# Substitutions in a minibinder against a Parcubacteria mRNA interferase

The target was an mRNA interferase from the Parcubacteria group, represented by a sequence that may be one domain of the protein. The starting design was a helical minibinder of 94 residues.

Target sequence: MPHIESYPKKGDIAWCTLNPIKGHEQSGLRPCVVISGSIFNQKTGTAVVCPITSKDKKDFYFRIVVETLTVKGFIMADQIRTVDWKERVIRIDGSVSVSALQKVYGTLSVLFDTV

Starting design: QKEEEALRILERAGKEAARVYEEVEKNGLDEEEIEELFKEALRKALPEFSDEETDEIFNEAKELLKEHVSGFPPQSRYLVIFLAALKIALKKLQ

The predicted pose of the binder on its target:
Amino acid sequence: MPHIESYPKKGDIAWCTLNPIKGHEQSGLRPCVVISGSIFNQKTGTAVVCPITSKDKKDFYFRIVVETLTVKGFIMADQIRTVDWKERVIRIDGSVSVSALQKVYGTLSVLFDTV
Amino acid sequence: QKEEEALRILERAGKEAARVYEEVEKNGLDEEEIEELFKEALRKALPEFSDEETDEIFNEAKELLKEHVSGFPPQSRYLVIFLAALKIALKKLQ
């Protein structure tokens, strides 16, 4: 029953237990990039995350490469979701590079910059 | 004081979005049902606005983002729209 003791931070690689959802390809224990910030995560008890997959798919929204000592794959920005981090995040396993996080934010920020 | 109001809004919004995901996990909802759940979530997150005003903000975000999120699964599409709508609403309260 291990789980993290404090809120996750943006850029963290959080190992999350994800339940199946129609249209989402990732379920089970998966690495995810935390994209929501500390205030949101702390106050809500939740985090907005994007799963990381080892499968290379030709979708124009998730060709953002992650390569750390323990995690290799692609950030699936189109699989963005919210999780209860107290119940779903088992551990934090480092963080993605600043460059990778900036690419995720660039993709999502372009969507939000129009607003 | 503005920061306190924004924090209350964020707290409500996060809890309501998590509730939508619990419902989607449980029932395998279709796109129209998912959209309505996120609109209801936004209304609950923003009692500072009327339901009509909140729906207008949601639809504004939806129109702005429709081509950018059209390939996303519905729950992800409407989560992004919900977050954009929340950002629009917070700016209006400044």

The site spanned the target's helical residues around K43, the loop and strand from A77 to D84, nearby R88, and the C-terminal stretch from V110 to V115. All structures described here, and every gain, loss or tie, were computed rather than measured. Each round was built on the best design so far and compared with it.

## The arginine patch and the flanks of the site

Round 1 tested E25K in binder helix 1, where the glutamate formed salt bridges with target R81 and R88 and lay against N19 and I21. The variant was predicted to bind less well and was dropped. The lysine found no steady partner, probably because it brought a positive charge to a patch that was already positive.

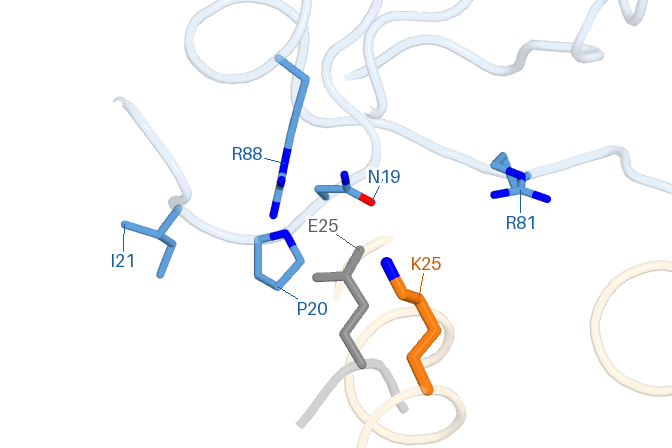
E25K near target N19, I21, R81 and R88, with the old side chain in gray, the new one in orange and target residues in blue. The close-ups each come from a single predicted structure, whose polar contacts are dashed; the discussion ignores those that don't recur across predictions.

Round 2 combined E11I+H68K. Binder E11, in helix 1, had rested against target K43, and H68, in helix 3, against L111. The complex was predicted to form more readily, and both substitutions were kept. I11 reached target T44 as well as K43, K68 hydrogen-bonded to T114, and binder V80 gained contact with L111. Added packing or the new hydrogen bond could have helped, but neither substitution was tested alone.

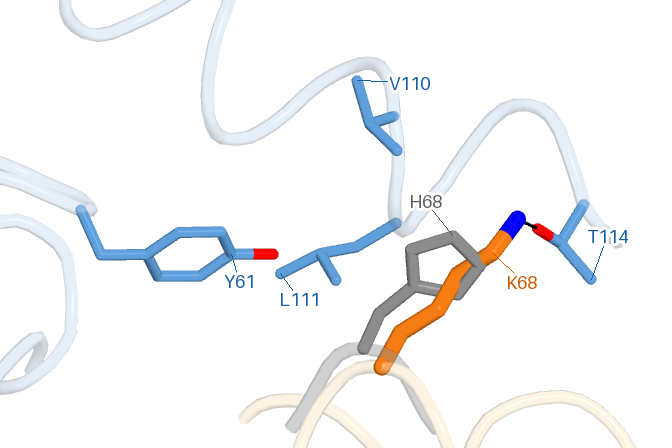
H68K beside target Y61, V110, L111 and T114.

Round 3 introduced E25W+F72L. Binder E25 paired with target R81 and R88, while F72, in the loop before helix 4, packed against F62, D78 and L111. The modelled interaction suffered greatly, and the pair was discarded. The binder could not be placed with confidence, so the lost charge and the lost aromatic ring both remained possible causes.

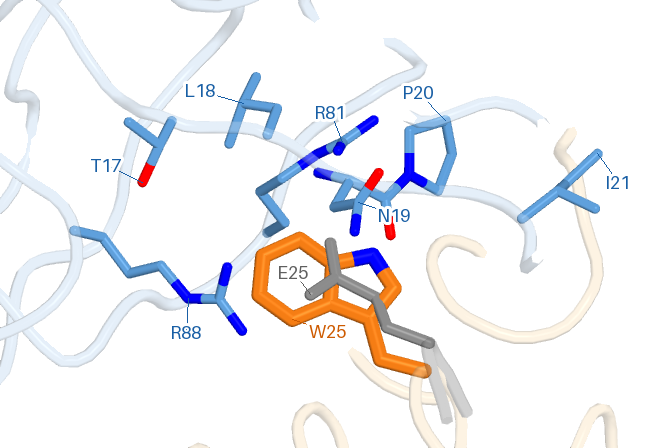
E25W among target N19, I21, R81 and R88.

## The binder's loops and the start of helix 4

Round 4 tested S76K in helix 4. The serine lay against target Q79 and hydrogen-bonded to the backbone of I80. The substitution was predicted to be strongly destabilizing for binding and was not retained. No reliable binding arrangement emerged. A long, charged side chain probably could not fit where a small hydroxyl had approached the target's main chain.

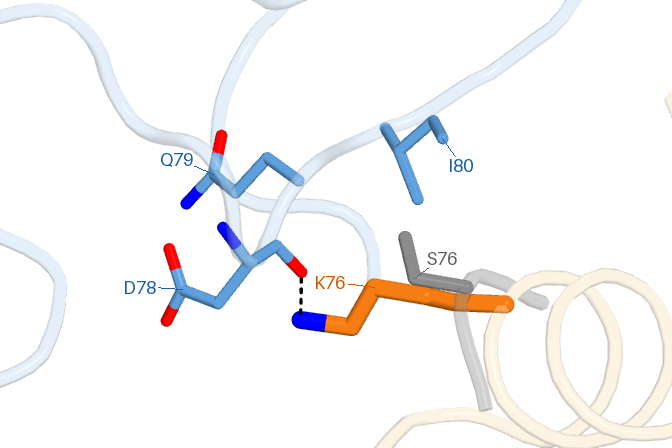
S76K beside target D78, Q79 and I80.

Round 5 made G28P, at a binder loop position with no persistent target contact. The variant was predicted to be a roughly equivalent binder, and glycine stayed. Proline also remained clear of the target, suggesting that this loop tolerated stiffening but gained little from it.

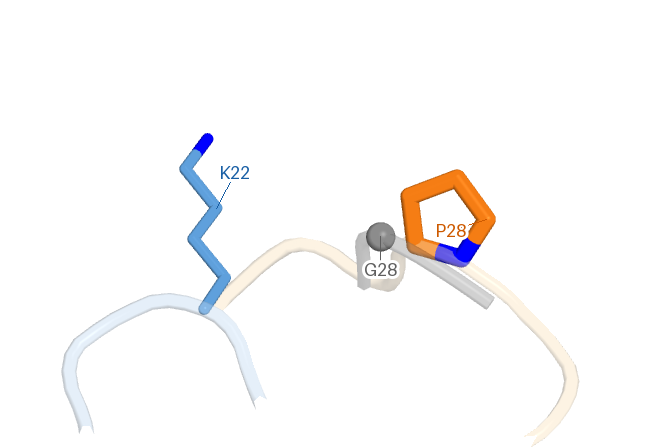
G28P with target K22.

Round 6 tested L79I in helix 4, where the leucine packed against target I80, R81 and T82. The modelled association deteriorated, so leucine was retained. Isoleucine only grazed T82, and binder Y21 lost its hydrogen bond to the I80 backbone. Although the two residues are equal in size, isoleucine branches closer to the main chain and apparently could not fill the same space.

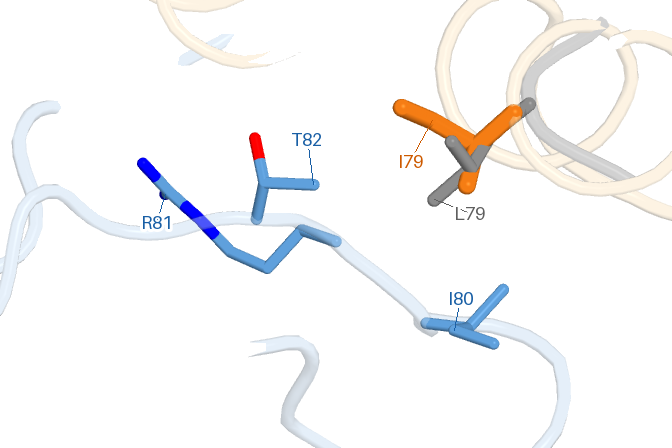
L79I opposite target I80, R81 and T82.

Round 7 made F72H, replacing the binder ring that lay against target F62, D78 and L111. The variant was predicted to bind far less well and was set aside. Histidine kept only the contact with D78. Its smaller, more polar ring was probably a poor match for the hydrophobic side chains of F62 and L111.

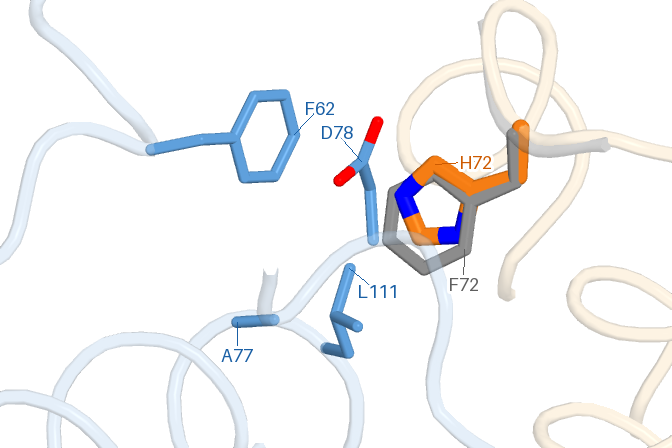
F72H among target F62, A77, D78 and L111.

## The target's C-terminus and binder helices 3 and 4

Round 8 tested L64K in helix 3, where the leucine touched target T114 and V115. The complex was predicted to form more readily, and K64 was carried forward. Lysine touched V115 alone, and binder F72 lost contact with F62, so the contacts did not explain the gain. A positive charge may have suited the acidic end of the target chain, although no salt bridge appeared.

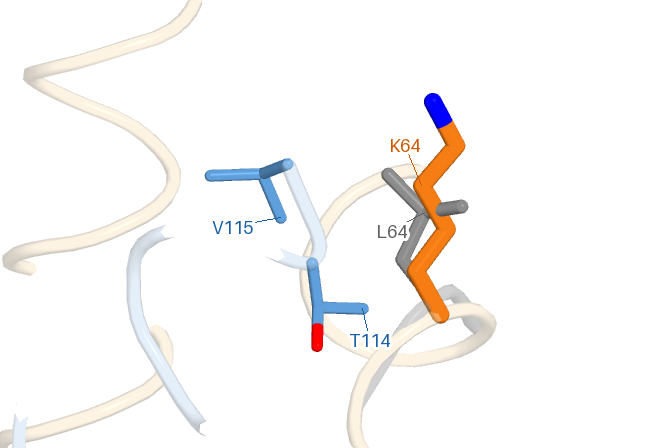
L64K beside target T114 and V115.

Round 9 introduced Q75F in helix 4, where the glutamine rested on target I21 and H24. The modelled interaction was essentially unaffected, and glutamine stayed. Phenylalanine packed against H24 and R81, and binder A17, Y21 and F72 gained contacts with target T82, V83 and F62, respectively. However, binder Y21 lost its backbone hydrogen bond, E25 its salt bridge to R81, and V24 its contact with I21. These gains and losses may have cancelled out.

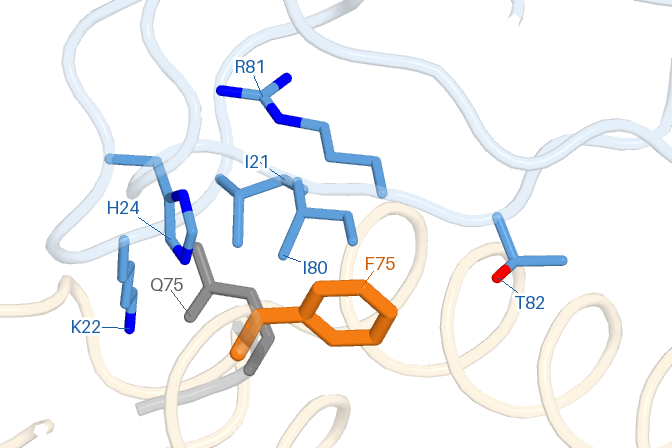
Q75F near target I21, H24 and R81.

Round 10 tested I88N, further along helix 4, where the isoleucine packed against target V115. The substitution was computed to destabilize binding severely and was dropped. Asparagine still touched V115, and a few contacts formed elsewhere. Binder K87, however, lost both its hydrogen bond to the F112 backbone and its packing on V115, while K68 left V110. The polar amide probably lacked the shape and hydrophobicity needed to seat this end of the helix.

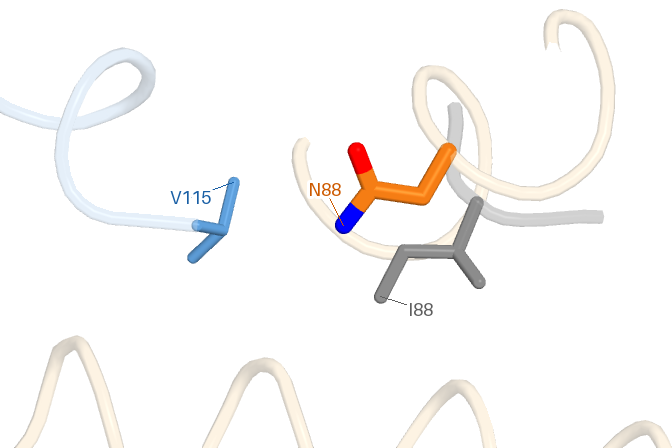
I88N beside target V115.

## Binder helix 1

Round 11 made E25D. In the best design so far, the glutamate paired with target R81 and R88, touched N19 and I21, and hydrogen-bonded to the N19 backbone. The variant was predicted to be a better binder, and D25 was adopted. Aspartate kept the salt bridges and the packing on N19, but gave up the hydrogen bond and the I21 contact. Binder F72 regained target F62, and S76 hydrogen-bonded to the D78 backbone. The shorter acid may have let the binder settle better while supplying the negative charge that lysine had lacked.

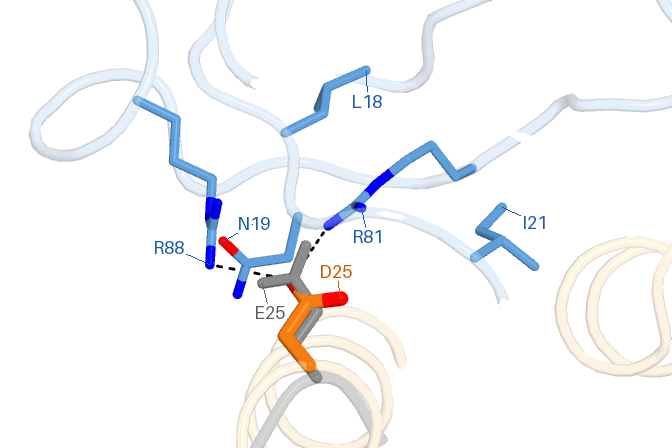
E25D near target N19, I21, R81 and R88.

Round 12 tested Y21Q. The binder's tyrosine packed against target R81 and hydrogen-bonded to the backbone of I80. The modelled association weakened, and tyrosine was kept. Glutamine still touched R81 but made no such hydrogen bond. Binder D25 also lost its salt bridge to R81, and Q75 and L79 lost packing, suggesting that the ring had helped to position the arginine and its surroundings.

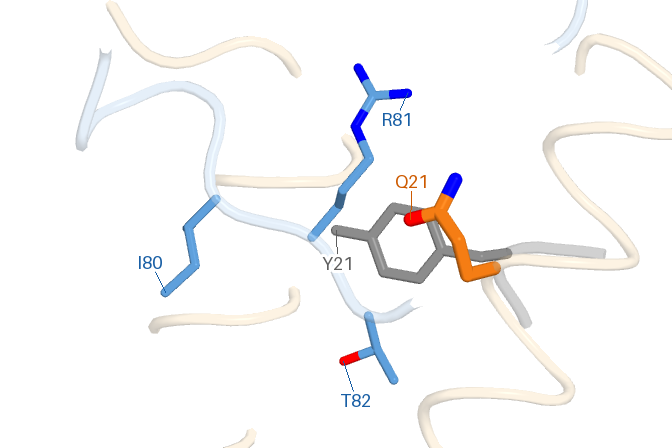
Y21Q opposite target I80, R81 and T82.

Round 13 combined I11M+G14A. Binder I11 lay against target K43 and T44, whereas G14 made only marginal contact with F40 and T46. The variant was predicted to bind better, and both substitutions were carried forward. M11 kept the same partners, A14 packed against F40 and T44, and binder L7 and L10 also met F40. Some contacts were lost, including the Y21 hydrogen bond. A snugger hydrophobic fit around F40 was a plausible cause, though the contributions of the substitutions could not be separated.

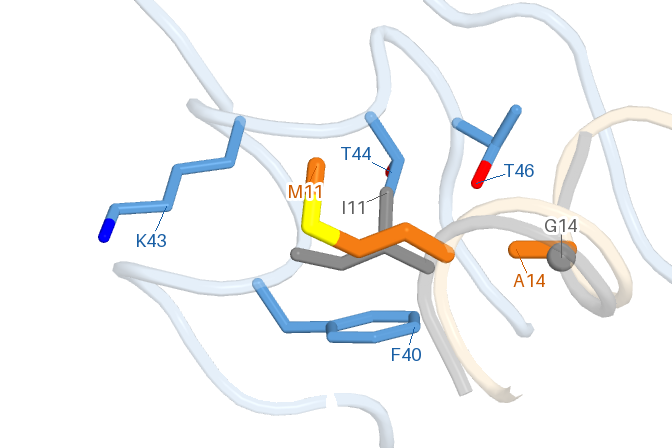
I11M+G14A beside target F40, K43, T44 and T46.

Round 14 introduced A14G+E22A. Binder A14 packed against target F40 and T44, and E22 formed a salt bridge with R88. The complex was predicted to form less readily, and neither substitution was kept. Glycine only brushed the target, binder L7 and L10 withdrew from F40, and A22 had no stable partner. This was consistent with a role for the methyl group of A14, but the missing salt bridge could also have accounted for the decline.

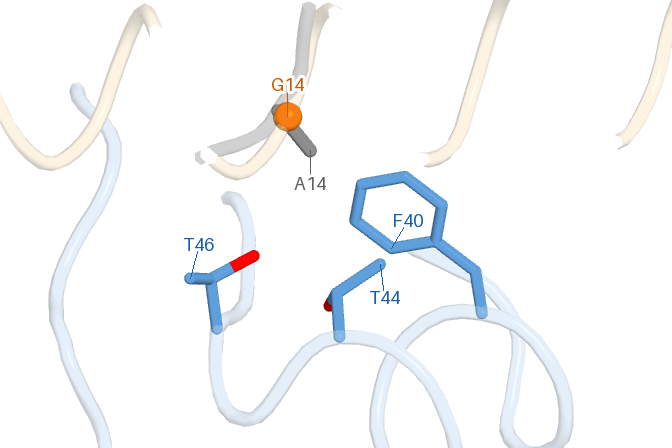
A14G near target F40, T44 and T46.

## The F72 loop and helix 4

Round 15 tested F72H on the updated design, in which the phenylalanine again lay against target F62, D78 and L111. The predicted interaction suffered heavily, and F72 stayed. As in round 7, histidine touched only D78, and this time binder S76 also lost its hydrogen bond to the D78 backbone. The substitutions adopted in between apparently could not compensate for the missing hydrophobic packing.

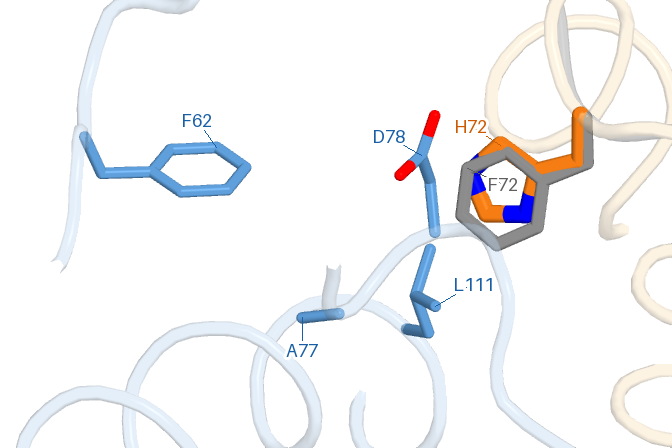
F72H in the updated design, among target F62, A77, D78 and L111.

Round 16 made I88W, replacing the binder isoleucine that rested on target V115. The substitution was predicted to be strongly destabilizing for binding and was discarded. Tryptophan still touched V115, and some contacts appeared, including the Y21 hydrogen bond. Yet binder L7 and L10 lost target F40, and Y21 lost T82. The bulky ring may have shifted the binder. Together with I88N, this suggested that the position needed a particular size as well as hydrophobicity.

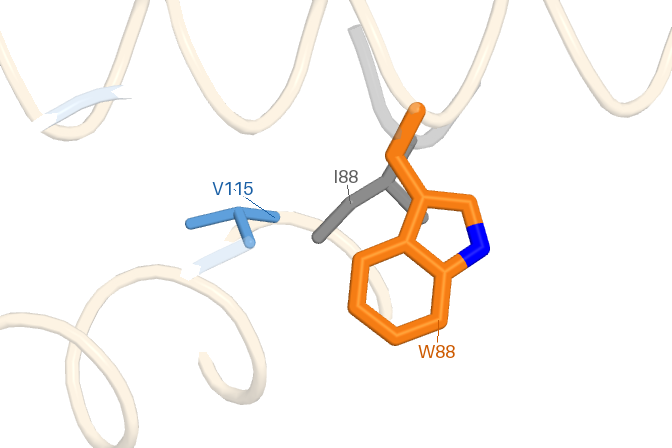
I88W beside target V115.

## The whole interface

The best design overall came from round 13 and differed from the start by E11M+G14A+E25D+L64K+H68K. It was predicted to bind far better than the starting design, and its interface was modelled with confidence.

Final design: QKEEEALRILMRAAKEAARVYEEVDKNGLDEEEIEELFKEALRKALPEFSDEETDEIFNEAKEKLKEKVSGFPPQSRYLVIFLAALKIALKKLQ

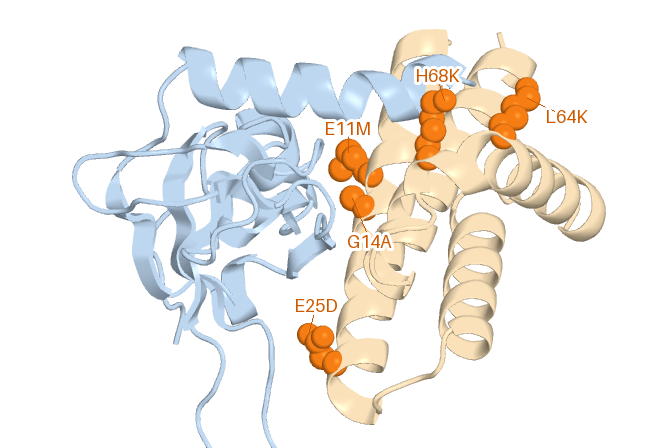
The final complex, with the target in pale blue, the binder in pale orange and side chains that differ from the start as orange spheres.

The predictions favored hydrophobic side chains of well-matched shape on the binder: phenylalanine at 72 against target F62 and L111, leucine at 79 against I80 and R81, and isoleucine at 88 against V115. Binder V80, L83 and A84 covered target F112 but were never varied. Methionine at 11 and alanine at 14, favored as a pair, faced the target's F40, K43 and T44.

Among the binder's polar positions, the predictions favored an acid at 25, preferably aspartate, against target R81 and R88, with tyrosine at 21 alongside. They also favored a small serine at 76 against the target backbone and lysine at 64 near the C-terminus. E22 and K68 fitted this pattern, although neither was tested alone. The substitutions to avoid, according to these predictions, were lysine at 25 or 76, glutamine at 21, histidine at 72, isoleucine at 79, and a polar or oversized residue at 88.